Substitutions in a minibinder against an Allobacillus DUF1450 protein

The target was the DUF1450 domain-containing protein from Allobacillus.

Target sequence: MNPIIEFCVNNIASGSQEAFEKLEKDPSLDVIEYGCTSHCGICASFLFAIVNGEAVMADDPDELVDKVYKHLEENPLF

Starting minibinder: SRVLHLKRIFEKNSRMLLNRLRQTEMEIRRVARALEHASHGERSALERQFAIALKHRRFLRRAMARMREENKEILKEAIEAELRD

A model of the two together, with the target as the first chain:
């Protein structure tokens, strides 16, 4: 099973688009956007993605991508 | 045992996907109710939200199905390995 990476559409519009597009190109990852109108403090302050149910946060898209891959190395599904 | 350890991992991953699916179902219901009361100006955005939520649910359902099949294969191999020992 590929790791599951979920991006909030509001966070994509606020700056995570580049990270979403980069991760979407990786065939080893299952990447999807989702809609949520409940804003958590994370969305107002950080770029973020949900990686296998856990939030990963960064200040810019390149950092977000690096942290997603680091999270996957440290937290394998199996 | 290794088989028992694998079953615990699979239960954790199943709960994670089921929790994400539950959240998606709640979002679908919320948007459907909002569409019942939508003004002309609100409808287009709500329809986009609904399409995104349905696609997200389909994605998670497919991930769950793949995980279930992989878990069966991994458990089968682990059981067979223990029988060889």

All structures and binding effects were predicted from modelled interfaces, and none was measured.

1. The first candidate carried I74R in the binder's second helix, where isoleucine had rested against target F78. The substitution was predicted to favor complex formation. Arginine kept that contact, and binder E70 also reached F78. Its long chain and charged tip probably suited an exposed aromatic ring. This became the parent sequence.

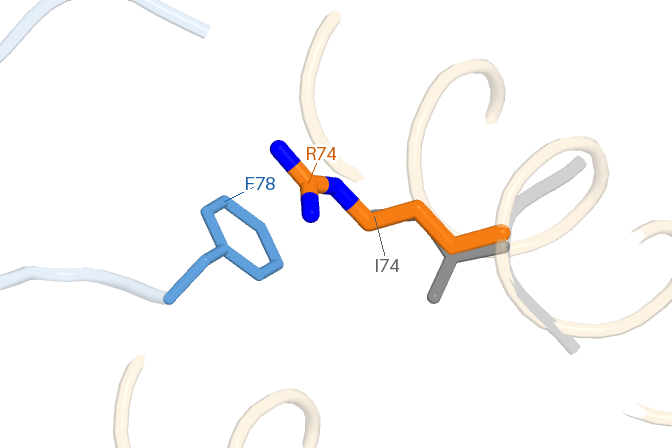
I74R beside target F78, with the old side chain gray, the new one orange and target residues blue, as in all close-ups. Dashes in these pictures mark polar contacts in a single prediction; the text follows the consensus of the predictions, so the two can differ.

2. Next, R68I replaced a second-helix residue with no lasting target contact, and R74I reverted the arginine beside target F78. Predicted affinity declined sharply from the parent sequence. Neither isoleucine engaged the target, binder E70 left F78, and binder N13 lost its hydrogen bond to the backbone of target L77. The hold on the target's tail apparently loosened, though either substitution could have contributed.

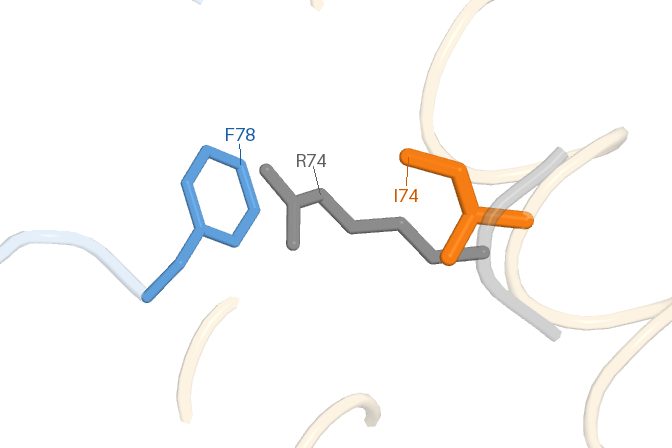
R74I beside target F78.

3. A63S altered a second-helix alanine lying against target I4, while R74K altered the partner of target F78. Together they lowered modelled affinity. Serine only grazed target M1, I4 and D30, and lysine scarcely reached F78. A hydroxyl may have suited the hydrophobic I4 poorly, but the effects were not separated.

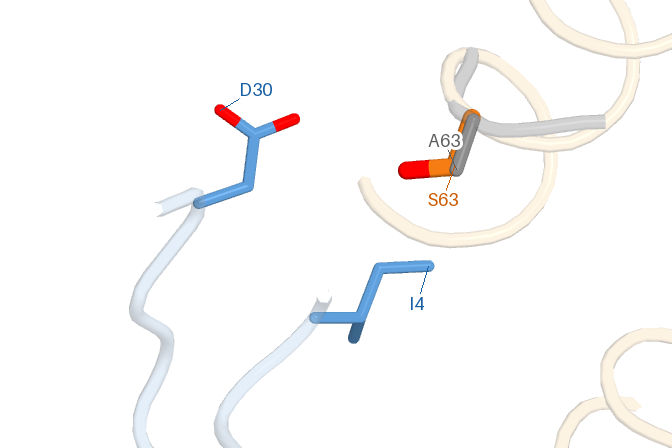
A63S with target I4 and D30.

4. H56E came with R74I, again at the target F78 contact. In the second helix, H56 had hydrogen-bonded to target E6 and nestled against I32 and Y34. The pair was predicted to be strongly affinity-reducing. No reliable binding arrangement emerged. Glutamate would face the like charge of E6, a plausible penalty on top of losing R74.

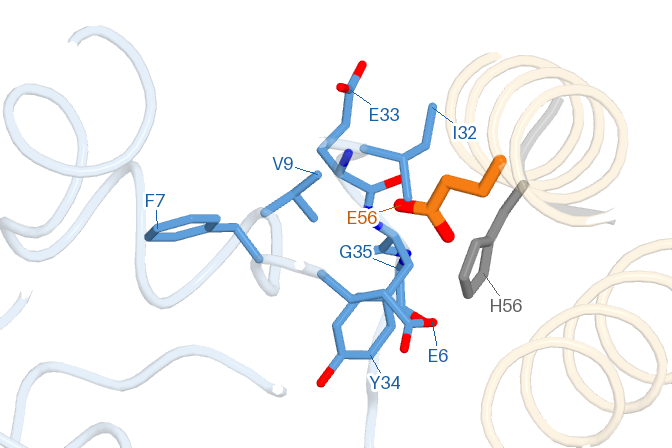
H56E laid onto the earlier design's pose, near target E6, I32 and Y34.

5. Q23M in the first helix and A53S in the second changed residues that had no persistent target contact. This candidate was expected to bind more strongly than the parent sequence. Neither new residue engaged the target, and binder R20 kept its salt bridge to target E6 while packing less closely. The contacts did not explain the gain. Both substitutions were carried forward.

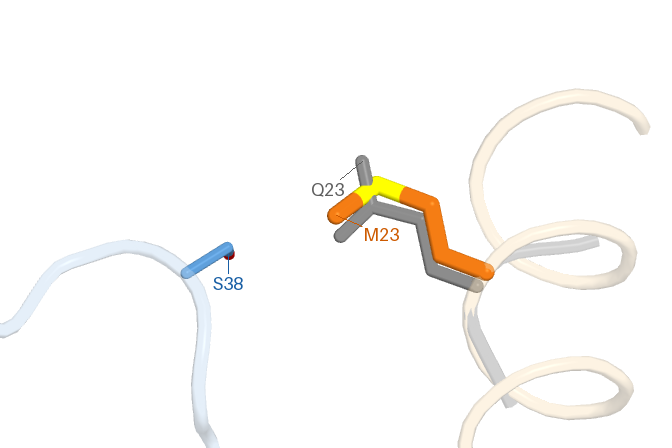
Q23M near target S38.

6. M23Q reverted a position without target contacts, and E70R replaced the second-helix glutamate that hydrogen-bonded to the backbone of target M1 and touched F78. The predictions strongly disfavored complex formation. Arginine held neither contact, although binder R20 settled back against target E6. An acid probably suited the target's amino terminus better, but the reversion may also have mattered.

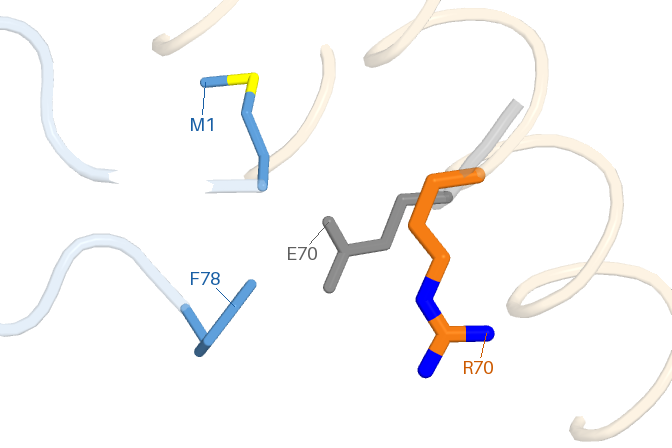
E70R with target M1 and F78.

7. I52M changed a second-helix residue seated against target V9, E33 and Y34, and A63R enlarged the alanine beside target I4. Against the parent sequence, computed affinity fell steeply. Methionine lost V9. Arginine touched target M1 and I4, hydrogen-bonded to the N2 backbone and formed a salt bridge with D30. However, binder N13, K55 and F59 lost their contacts with target L77, I32 and V31, respectively. The added bulk may have disturbed the surrounding fit.

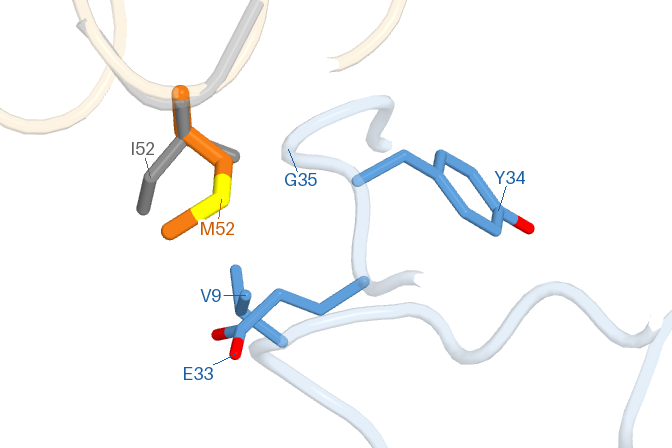
I52M with target V9, E33, Y34 and G35.

8. R30Y replaced a first-helix arginine that only brushed target T37, and R74K revisited the target F78 contact. Modelled affinity stayed at about baseline. Tyrosine and binder E27 both lay against T37, and lysine retained F78, but binder A63 left target I4 and binder E70 left F78. Gains and losses perhaps cancelled, and the parent sequence was kept.

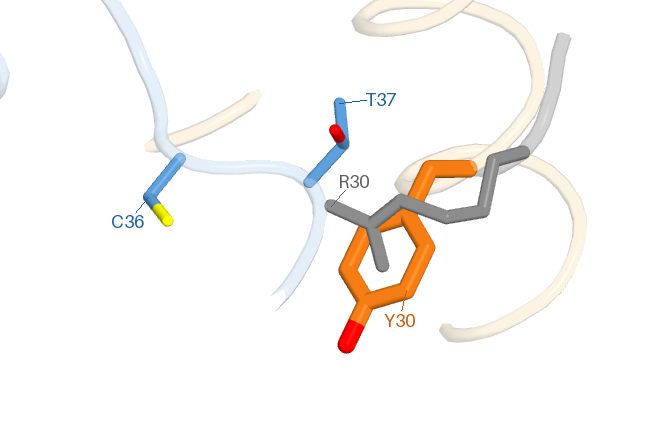
R30Y with target C36 and T37.

9. In the second helix, K55Q changed a lysine lying along target I32, and R66L removed the salt bridge to target D30. The combination was predicted to reduce affinity greatly. The binder adopted a different pose, with neither new residue engaging the target. Leucine could not pair with aspartate, so a positioning anchor may have been lost.

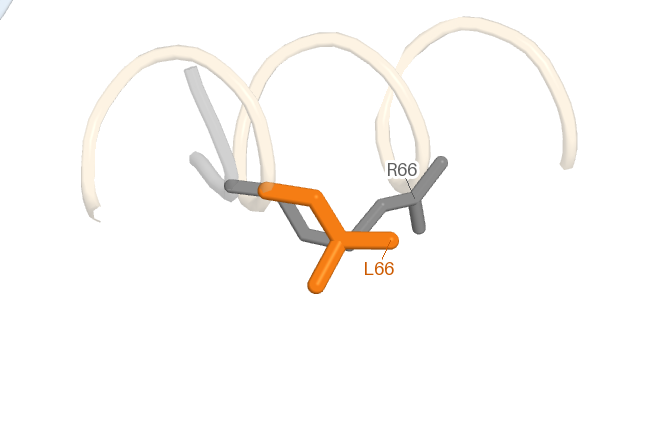
R66L, with the old binder laid onto the new pose and no target residue close enough to draw.

10. N13I replaced the first-helix asparagine bonded to the backbone of target L77, and H56I replaced the histidine contacting target E6, I32 and Y34. The candidate was expected to bind far less strongly than the parent sequence. Its placement on the target was uncertain. Isoleucine's side chain could supply neither hydrogen bond, probably leaving polar target groups without partners.

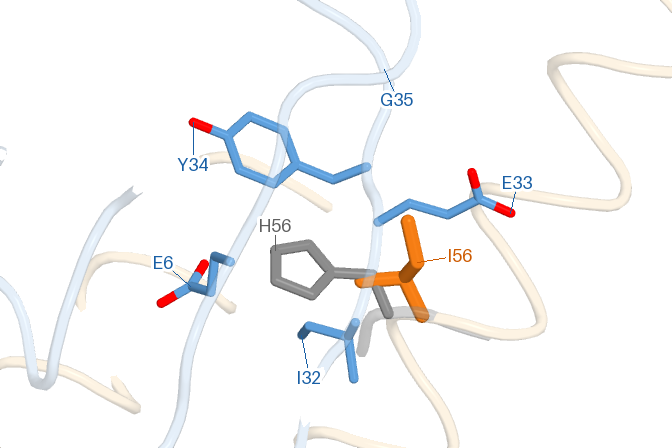
H56I near target E6, I32 and Y34.

11. R66Q and E70N put neutral amides in place of the binder's salt bridge to target D30 and its contacts with target M1 and F78. The modelling weighed heavily against complex formation. No dependable pose was found. Amides can still hydrogen-bond, so charge or reach seemed to matter at one or both positions.

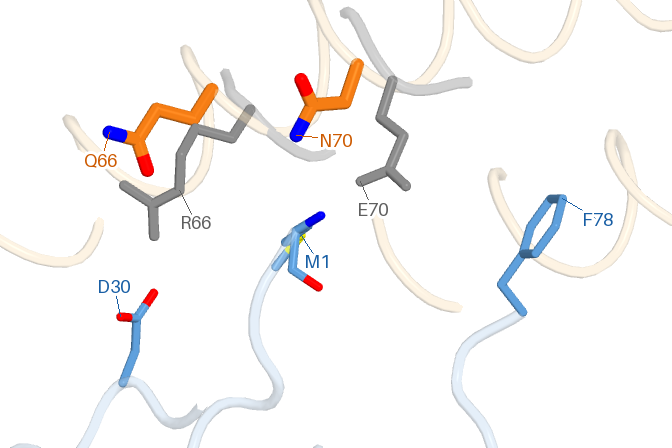
E70N and R66Q with target M1, D30 and F78.

12. M16I changed a first-helix methionine lying over target N52 and G53, while R66E reversed the charge facing target D30. Predicted affinity dropped far below that of the parent sequence. The complex had no convincing arrangement. Glutamate would be expected to repel D30, and branched isoleucine may have fitted the loop less well than flexible methionine.

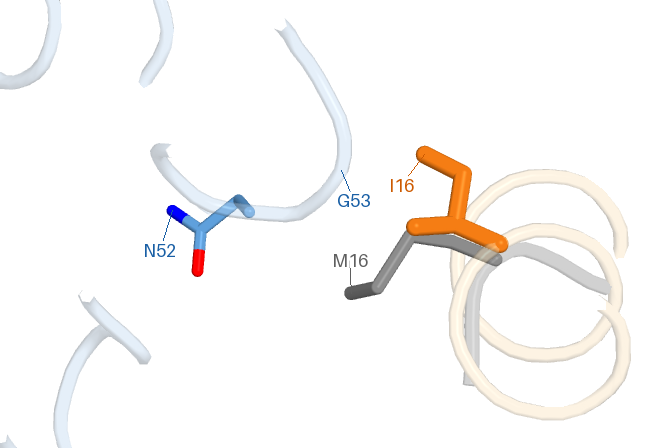
M16I with target N52 and G53.

13. R20S alone shortened the first-helix residue that formed a salt bridge with target E6. It lowered computed affinity greatly. The binder could no longer be placed with confidence. Serine lacked both charge and reach, suggesting that this ion pair was a principal anchor.

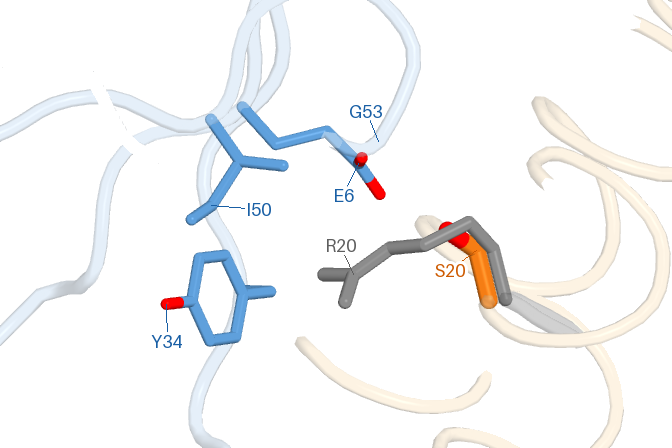
R20S near target E6, Y34, I50 and G53.

14. A38P in the loop between the binder's helices and Q49L in the second helix replaced residues without stable target contacts. The pair was predicted to enhance affinity. Proline stayed clear of the target, while leucine lightly touched target V9, G35, C36 and T37. Binder R20 now leaned on target E6 and I50, and binder E27 on C36. A stiffer loop or extra hydrophobic cover may have helped, and both substitutions entered the parent sequence.

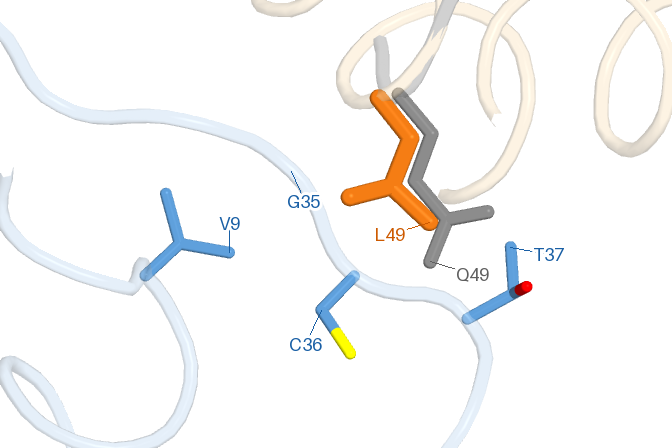
Q49L with target V9, G35, C36 and T37.

15. F59H replaced the second-helix ring covering target I4, D30, V31 and I32. This candidate was expected to bind less strongly than the parent sequence. Histidine hydrogen-bonded to D30 and kept I32, but gave up I4 and V31. Binder L17 and E70 gained contact with target M1, while contacts with target I50, I32 and F78 slipped elsewhere. The hydrogen bond apparently did not repay the lost hydrophobic packing.

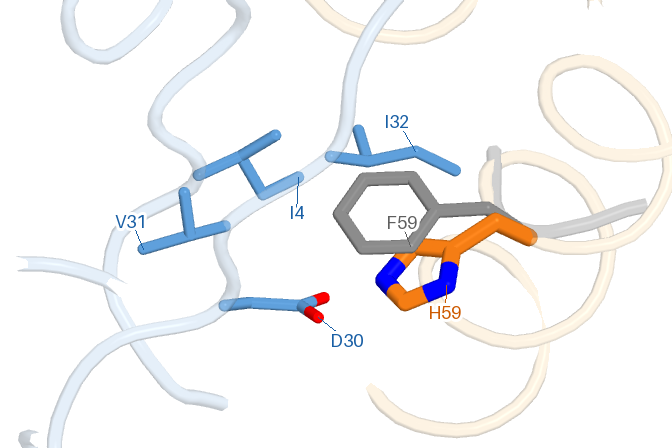
F59H with target I4, D30, V31 and I32.

16. K55R changed the lysine against target I32, and E70R changed the glutamate contacting target M1 and F78. Together they likely disfavored complex formation, according to the models. R55 traded I32 for a salt bridge with target E33, while R70 merely skimmed M1. Binder F10 also left F78, and binder R20 left target I50. As in candidate 6, arginine failed to reproduce glutamate's contacts, which may have outweighed the new ion pair.

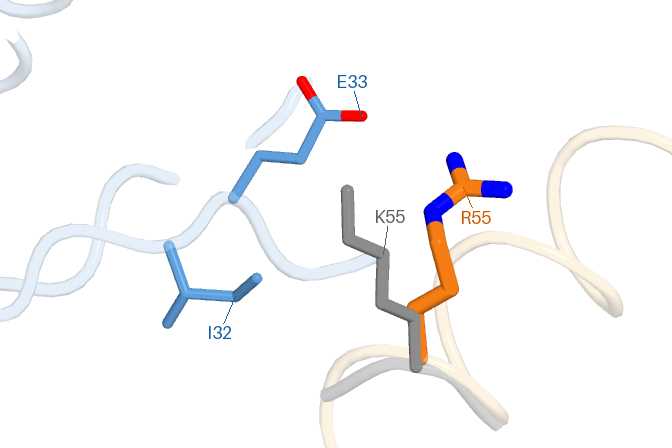
K55R with target I32 and E33.

The best design overall was candidate 14, carrying Q23M, A38P, Q49L, A53S and I74R. It was predicted to bind far better than the starting minibinder, with a confidently modelled interface.

Final sequence: SRVLHLKRIFEKNSRMLLNRLRMTEMEIRRVARALEHPSHGERSALERLFAISLKHRRFLRRAMARMREENKERLKEAIEAELRD

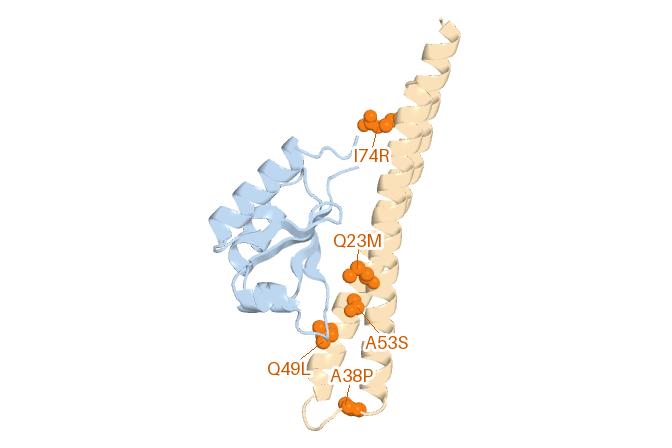
The whole final complex, with the target pale blue, the binder pale orange and side chains differing from the start as orange spheres.

The predictions favored a hydrophobic center on the target's strands, with binder F59 over I4, V31 and I32, flanked by I52, K55 and a small A63. Around it, they favored binder R20 and the hydrogen-bonding H56 at target E6, and binder R66 at target D30. Single substitutions supported R20, F59 and R74 directly, while the evidence for the others came from pairs.

At the target's ends, the models preferred an acidic binder E70 at M1, a hydrogen-bond donor at binder 13 for the L77 backbone, and arginine at binder 74 beside F78, although lysine there was tolerated in one pairing. Binder I9 and F10 also covered F78, M16 and E27 met the target's loops, and M67 met M1. The predictions argued against placing acids opposite target E6 or D30, removing those residues' partners, or trading established packing for a new polar bond.